# Editing an antibody Fv against a DUF3006 domain-containing protein

The starting design is an antibody Fv whose heavy and light chains both rest on the target, a DUF3006 domain-containing protein from Oscillospiraceae. All structures here are computer models, and every binding outcome is a prediction drawn from them.

Target sequence: MRKLVIDRFDGKYAICEGEGKDGEIRKFAIPMQEVPKDASEGVCIVINDEGEIAVDHEETEKRKAQILSKEKKLIK

Starting design: VH: EVQLVESGGGLVQPGGSLRLSCEASEIKLRKYWMNWVRQAPGKGLEWVSIITGKDDTYYADSVKGRFTISRDNSKNTMYLQMNSLRAEDTAVYYCARLSPIPGLYFWGQGTLVTVSS VL: QSVLTQPPSVSAAPGQKVTISCSGSSSISDLDVVSWYQQLPGTAPKLLIYDDDRHPSGIPDRFSGSKSGTSATLGITGLQTGDEADYYCGTFDISSDRYVFGGGTKLTVL

The two are predicted to dock like this:
């Protein structure tokens, strides 16, 4: 199982980021036709060993909350 | 366990035609990018053709215009129609799930095509 | 036409270590995902490494994969006579929407 976040859409592909070896950032190009319909930039997805892709709603909400917390600190 | 089973190989004369089949179990082919890969005797693997999840098709230059990949989702079967066969097409033909998506790939056991007088 | 280059052969004694390189004339990019396949004599190819460095169930840890810049490497430690096989790298080339294999490497265990 591989966990990714959608960084941006770039033509035929969604450019995603995941954790690589030793915690480094590893990028992936996922064909747009395979991206879940309800996924957008910043959405977290999981890919199982059979290559099936689903939105990770729990991780997406956690990431949104972390980003919002950081933005509030920058305003102050 | 995912199984891919090829069939339809055999002996054919140059200029002849054959249709290969790949029947899948434990997966539904309509979800996946599926490929034909061939291996001539004593040679390496050569990608032949792909059909995407949206039925777009692509071919190696060596087979363009002669081979047609297709699938019948109701039979969970992929096909390779091979026309105008040449001696150079002699190979074991594998169906395989290969795609740009991270994850496990699967291979069939192969079917032998021999193009000879 | 993209080509992945592998050494045609490698050899080592049982118990030793070997590496097999895979490099692209069109360069393997950070976005390309590399897989490795083992083909034992008379059999179909078998997935050995996927996602550059991950194992399918049943593949021992003495098989390892890595990717750096424009190349990928398969490592095999603790060589056994049963590892004698042909090894192929492969990648889906996102620039051409085609799958590409390396030329294969024959491993001999002496």
């Amino acid at each position: 199982m591989r966990k990714l976040v959608i960084d941006r859409f770039d033509g035929k592909y969604a450019i995603c980021e995941g954790e690589g070896k030793d915690g480094e950032i590893r990028k992936f190009a996922i064909p747009m036709q395979e991206v879940p319909k309800d996924a957008s930039e910043g959405v977290c997805i999981v890919i199982n060993d059979e290559g099936e892709i689903a939105v990770d709603h729990e991780e997406t909400e956690k990431r949104k909350a972390q980003i919002l917390s950081k933005e509030k600190k920058l305003i102050k | 366990e995912v199984q891919l089973v090829e069939s339809g190989g055999g002996l054919v004369q140059p200029g002849g035609s054959l249709r290969l089949s790949c029947e899948a179990s434990e997966i539904k082919l309509r979800k996946y990018w599926m490929n034909w890969v061939r291996q001539a005797p004593g040679k390496g693997l050569e990608w032949v053709s792909i059909i995407t999840g949206k039925d777009d098709t692509y071919y190696a230059d060596s087979v363009k215009g002669r081979f047609t990949i297709s699938r019948d989702n109701s039979k969970n079967t992929m096909y390779l129609q091979m026309n105008s066969l040449r001696a150079e097409d002699t190979a074991v033909y594998y169906c395989a799930r290969l795609s740009p998506i991270p994850g496990l790939y699967f291979w069939g056991q192969g079917t032998l095509v021999t193009v000879s007088s | 036409q993209s080509v992945l280059t592998q050494p045609p052969s490698v050899s080592a004694a049982p118990g030793q270590k070997v590496t097999i390189s895979c490099s692209g004339s069109s360069s393997i990019s950070d976005l390309d995902v590399v897989s490795w396949y083992q083909q034992l004599p008379g059999t179909a190819p078998k997935l050995l490494i996927y996602d550059d460095d991950r194992h399918p169930s049943g593949i021992p840890d003495r098989f390892s994969g890595s990717k750096s810049g424009t190349s990928a490497t398969l490592g095999i430690t603790g060589l056994q006579t049963g590892d004698e096989a042909d090894y192929y790298c492969g990648t889906f080339d996102i620039s051409s929407d085609r799958y590409v294999f390396g030329g294969g490497t024959k491993l001999t265990v002496l």

H: and L: mark the antibody's heavy and light chains, each numbered sequentially, and unprefixed residues belong to the target.

In CDR-H3, H:I101 and H:P102 cover a largely nonpolar patch that includes F28, P31, I47 and I53. H:W33 lies against P31 and Q33 and hydrogen-bonds to E34. On the light chain, L:D51, L:D52 and L:D97 form salt bridges with R2, R26 and K12, respectively. Each design is built on and compared with the best so far, called the reference.

## Design 1: L:D30G

This edit is predicted to be tolerated. The CDR-L1 aspartate has a backbone hydrogen bond with R26, whereas glycine holds no lasting contact, so that bond seems dispensable. The starting design remains the reference.

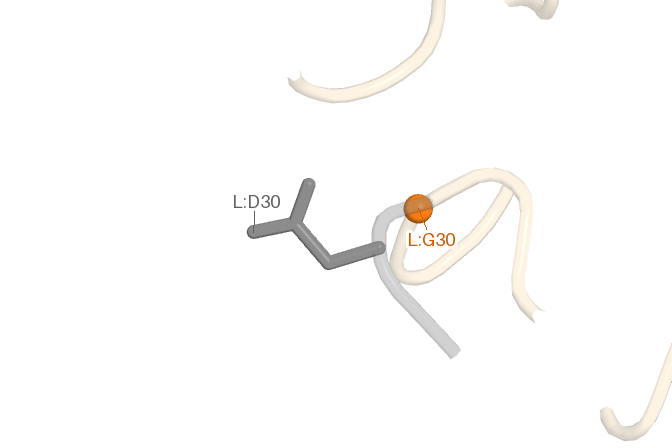
The L:D30G site, with no target residue near enough to draw; close-ups show old side chains in gray, new ones in orange and target residues in blue. Throughout, dashed lines are the polar contacts of just the one model drawn; the text goes by what most predictions agree on, which may be fewer bonds.

## Design 2: H:I101G + H:G103I + L:I94F

Predicted binding is weaker, and the edits are dropped. Glycine gives up the isoleucine's packing against P31, E34, I47, G51 and I53, making a backbone hydrogen bond with A29 instead, and the pose shifts. H:I103 only grazes R2, while L:F94 still meets Y13 and A29. Lost nonpolar packing is a plausible cause, though no edit is isolated.

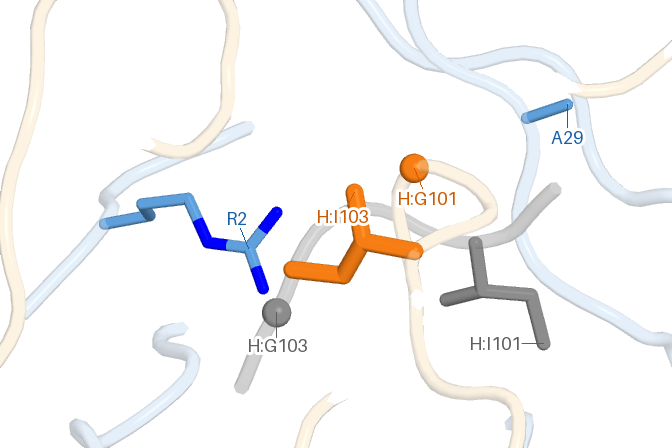
H:I101G and H:G103I with R2 and A29, the old binder overlaid on the new pose.

## Design 3: H:K31D

This design comes out ahead in the prediction and becomes the reference. The CDR-H1 lysine had a salt bridge with E52, while aspartate merely brushes E34. These contacts do not explain the gain.

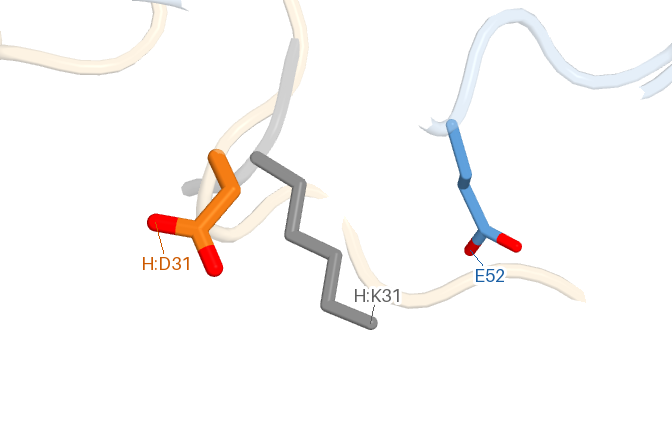
H:K31D shown with E52.

## Design 4: H:R97F + L:D52G

Predicted binding is about the same, so the reference stands. The arginine's hydrogen bond to the E50 backbone disappears, as does the aspartate's salt bridge with R26. New packing elsewhere, including H:P102 against I30 and L:D51 against F28, may compensate.

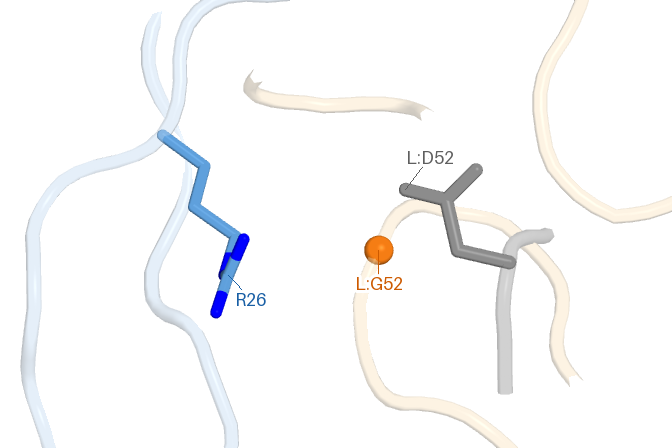
L:D52G shown with R26.

## Design 5: H:R97K + H:P102E + L:I94V

The combination is expected to be a weaker binder and is not kept. H:P102 lay against F28, but glutamate turns to D49 and hydrogen-bonds to the G51 backbone. H:K97 loses the bond to E50, while L:V94 retains Y13 and A29. A carboxylate beside the acidic D49–E50 loop may be unfavorable, although the edits cannot be separated.

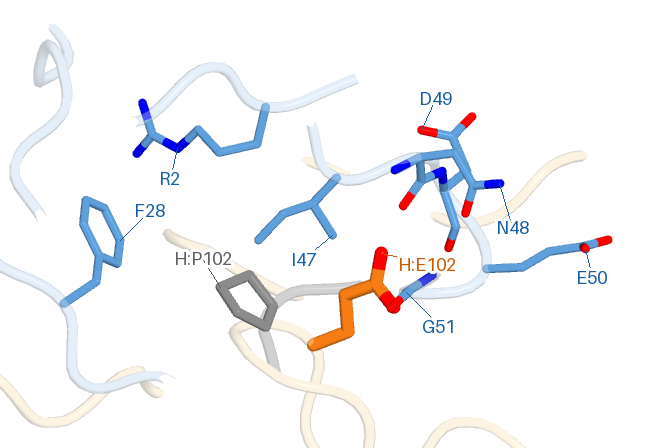
H:P102E among R2, F28 and I47 through G51.

## Design 6: H:W33K

This edit is predicted to be severely damaging and is discarded. Tryptophan covers P31 and Q33 and hydrogen-bonds to E34; with lysine, no reliable binding position emerges. A flexible, charged side chain probably cannot replace the broad ring surface, even with a glutamate nearby.

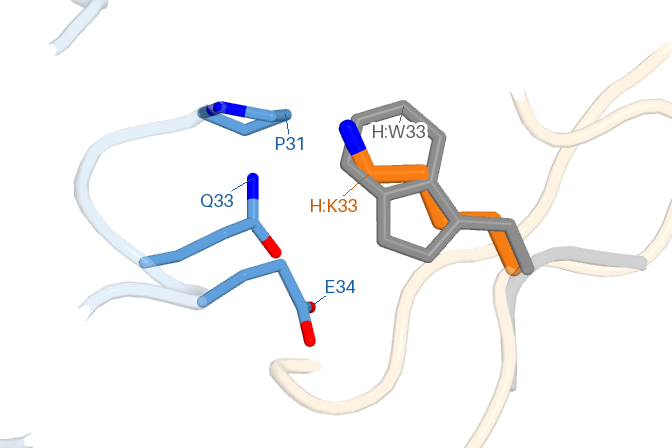
H:W33K overlaid on the earlier pose, with P31, Q33 and E34.

## Design 7: H:K54D + H:I101L + L:L31D

Predicted binding is far weaker, and the reference is unchanged. The original residues contact Q33 (H:K54), the patch around P31 and I53 (H:I101), and I15, K27 and F28 (L:L31). The edited complex is too uncertain to show what replaces these contacts or which edit is responsible.

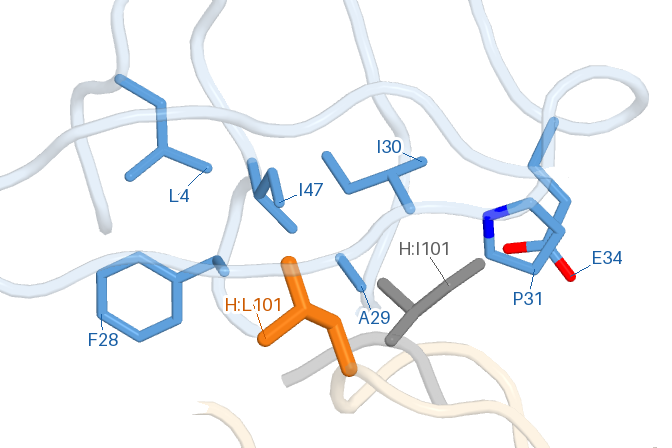
H:I101L with nearby residues including F28, P31, E34 and I47.

## Design 8: L:Y50F

The prediction is essentially unchanged, and the edit is not adopted. This framework tyrosine only skims D49 in the reference, and phenylalanine makes no persistent contact. L:R54 gains a salt bridge with D49. The hydroxyl appears to contribute little here.

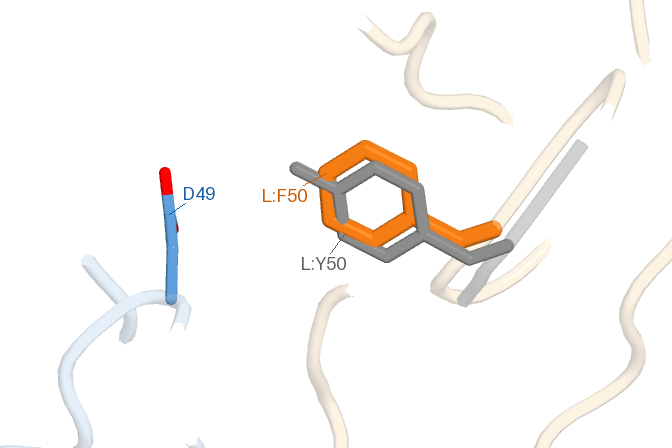
L:Y50F shown with D49.

## Design 9: H:W33F + H:I101L

This pair comes out far behind in the prediction and is dropped. Phenylalanine still covers P31 and Q33 but cannot donate the hydrogen bond to E34. Leucine keeps P31, E34 and I53, trading G51 for I30. Either the missing bond or the altered shape could matter, conservative as both edits look.

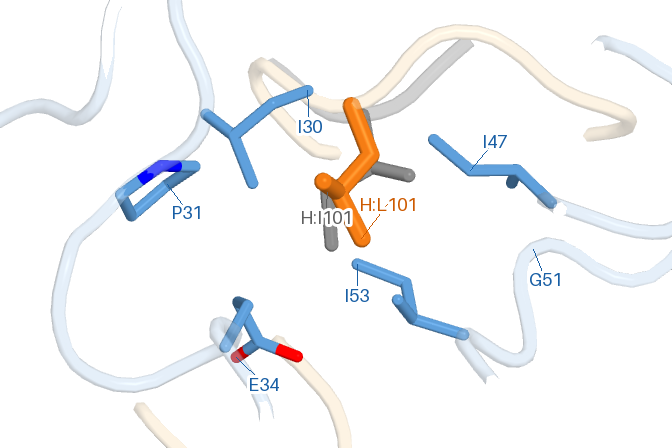
H:I101L among I30, P31, E34, I47, G51 and I53.

## Design 10: H:Y32F + H:D56M

Both edits together are predicted to be tolerated, leaving the reference in place. H:F32 exchanges the tyrosine's hydrogen bond with E52 for packing against E50. Position H:56 is only in glancing contact with Q33, before and after. Neither original polar group seems essential.

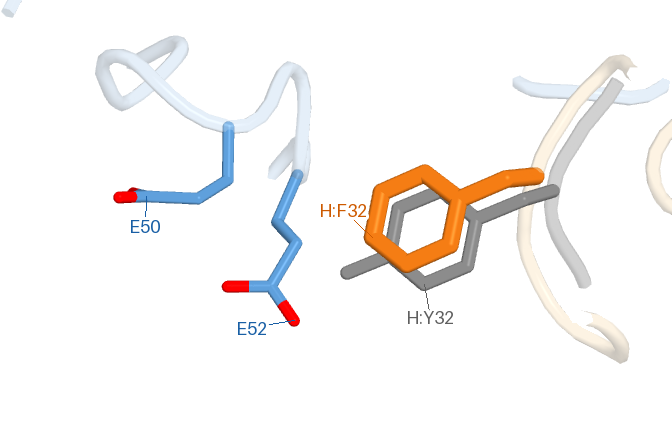
H:Y32F with E50 and E52.

## Design 11: H:T52M + L:L31D + L:I94V

Predicted binding is stronger, making this the new reference. H:M52 trades the threonine's hydrogen bond with Q33 for packing against K12, and H:W33 gains K12 and Y13. L:D31 leaves I15 and F28 to lie along R26 and K27, with backbone hydrogen bonds involving both. L:V94 keeps Y13 and A29.

Aspartate plausibly suits this basic strand, and methionine can lie along a lysine's hydrocarbon stem. Still, no edit earns individual credit, and both light-chain edits also occur in earlier designs predicted to be weaker.

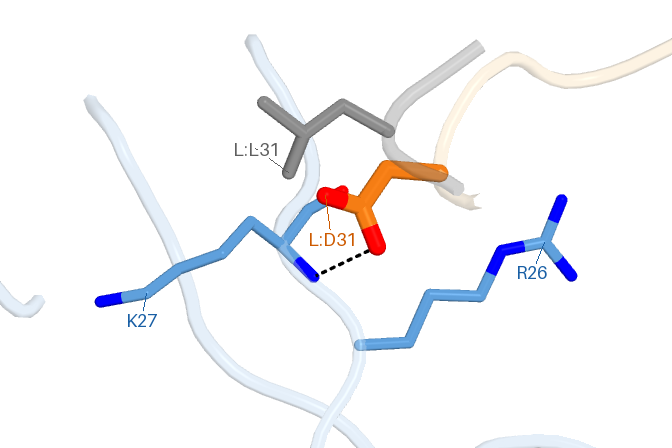
L:L31D with R26 and K27, the old binder overlaid on the new pose.

## Design 12: H:Y32V + H:R97G + H:F106Y

These edits are predicted to be highly damaging and are not kept. In the reference, H:Y32 rests against E34, H:R97 bonds to E34 and the E50 backbone, and H:F106 grazes E50. The variant cannot be placed with confidence. Since design 4 tolerates phenylalanine at H:97, lost bulk may matter more than lost charge.

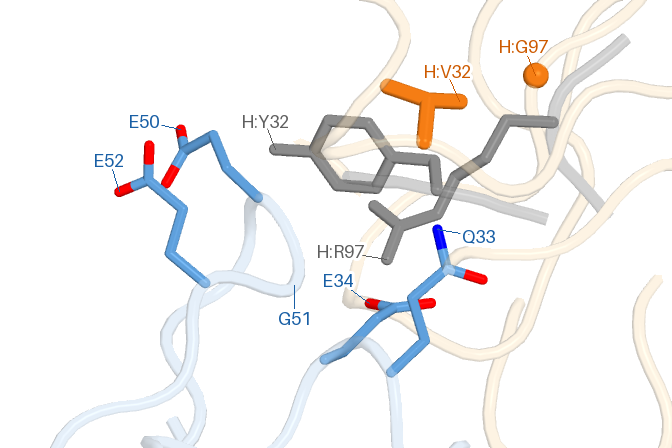
H:R97G and H:Y32V overlaid on the earlier pose, with Q33, E34, E50, G51 and E52.

## Design 13: H:D31S + L:D51W

This design is expected to be a much weaker binder, so the reference holds. Serine keeps the same faint contact with Q33 and E34. Tryptophan lies against R2, L4 and F28 but forfeits the R2 salt bridge, and H:P102 loses R2 and F28. The large ring may crowd CDR-H3, though a cost from H:D31S cannot be excluded.

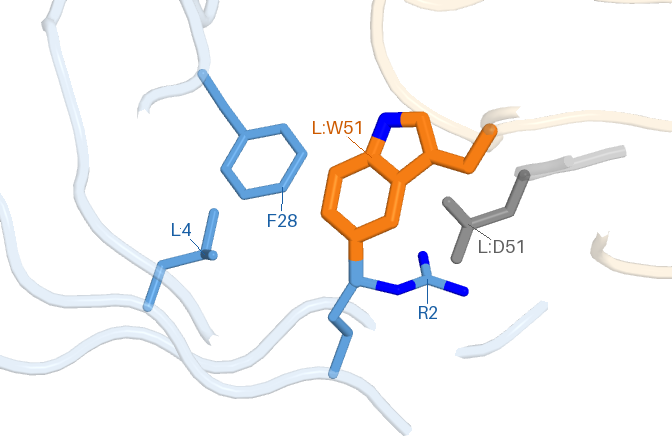
L:D51W with R2, L4 and F28.

## Design 14: H:L98Y + L:D30G

The pair is predicted to be advantageous and becomes the reference. Tyrosine reaches P31, where leucine had no stable contact, while position L:30 stays marginal to R26. The pose shifts, adding backbone hydrogen bonds between Q33 and both H:D31 and H:G53, while H:R97 loses its salt bridge with E34.

Aromatic rings pack well against proline. Because L:D30G alone was neutral, H:L98Y is the likelier contributor, although that test used an earlier background.

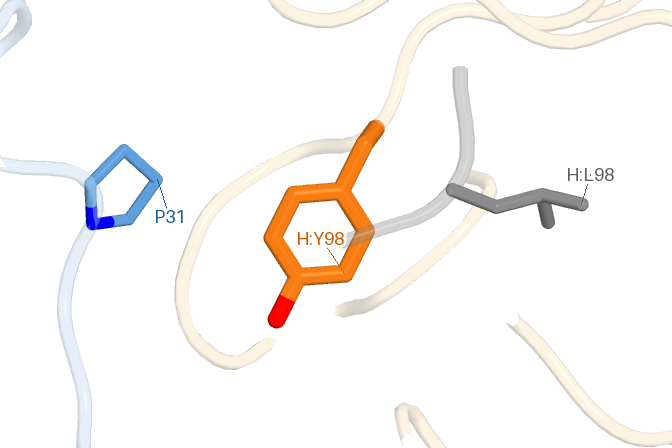
H:L98Y shown with P31.

## Design 15: H:I101L

With this single edit, predicted binding is far weaker, and it is discarded. Isoleucine now sits among R2, F28, I30 and I47, but leucine ends up against D49 and G51, and H:P100 loses P31. Isoleucine branches closer to the backbone, which may both fit the patch and shape the loop. The same edit could account for designs 7 and 9.

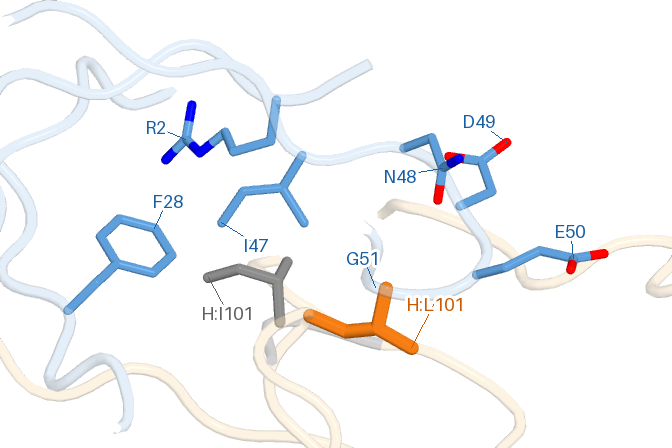
H:I101L with R2, F28 and I47 through G51.

## Design 16: H:Y58A + L:S57G

This design comes out level in the prediction and is not adopted. Alanine loses the tyrosine's hydrogen bond with K12, but H:D56 gains a salt bridge there, perhaps compensating. Position L:57 stays at the fringe of D49.

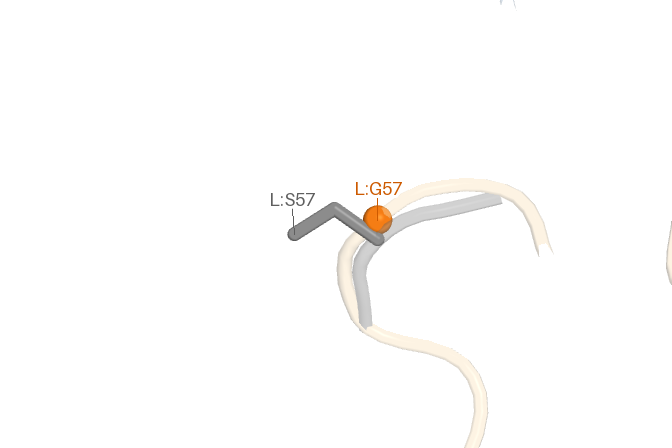
L:S57G, with no target residue near enough to draw.

## Design 17: H:Y32K + L:P56K + L:S57K

The three lysines come out far behind in the prediction and are dropped. H:K32 lies against E34 as tyrosine did, and the light-chain lysines lose their predecessors' slight contact with D49. None forms a salt bridge, while H:R30 and H:D31 lose backbone hydrogen bonds with Q33. Nearby acidic residues apparently do not guarantee a benefit from positive charge.

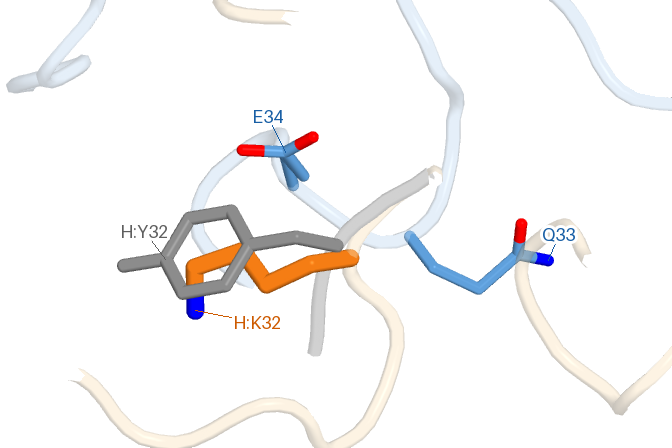
H:Y32K with Q33 and E34.

## The final design

The best overall is design 14, carrying H:K31D + H:T52M + H:L98Y + L:D30G + L:L31D + L:I94V. Its predicted binding is far stronger than the starting design's, and its interface is modeled with confidence.

Final design: VH: EVQLVESGGGLVQPGGSLRLSCEASEIKLRDYWMNWVRQAPGKGLEWVSIIMGKDDTYYADSVKGRFTISRDNSKNTMYLQMNSLRAEDTAVYYCARYSPIPGLYFWGQGTLVTVSS VL: QSVLTQPPSVSAAPGQKVTISCSGSSSISGDDVVSWYQQLPGTAPKLLIYDDDRHPSGIPDRFSGSKSGTSATLGITGLQTGDEADYYCGTFDVSSDRYVFGGGTKLTVL

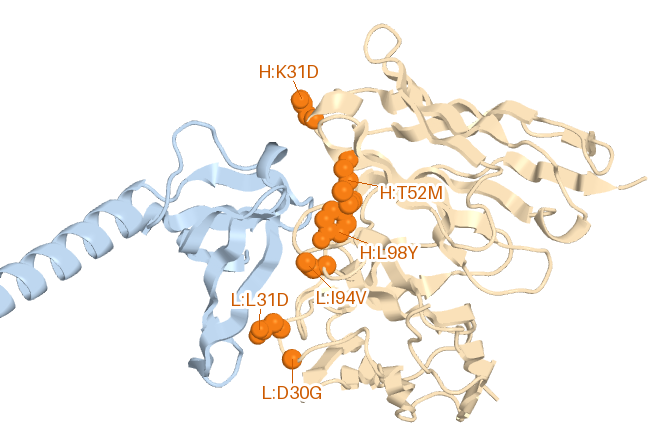
The final complex, with the target pale blue, the binder pale orange and side chains that differ from the start as orange spheres.

## What this target wants from a binder

The predictions favor a closely fitted nonpolar center: isoleucine at H:101 against F28, I30 and I47, flanked by prolines, with tryptophan at H:33 and tyrosine at H:98 covering P31. Around it, they favor acidic light-chain residues facing the basic surface, notably L:D51 at R2 and L:D31 along R26 and K27. Aspartate is preferred to lysine at H:31, and methionine at H:52 fits against K12, though it and L:D31 are supported only in combination. Positions L:30, L:50, H:56 and H:58 appear more forgiving.

The clearest edits to avoid are H:I101L and H:W33K. With less certainty, the predictions also discourage glutamate at H:102, a bulky ring at L:51, shrinking H:32 and H:97 together, and adding lysines near E34 and D49.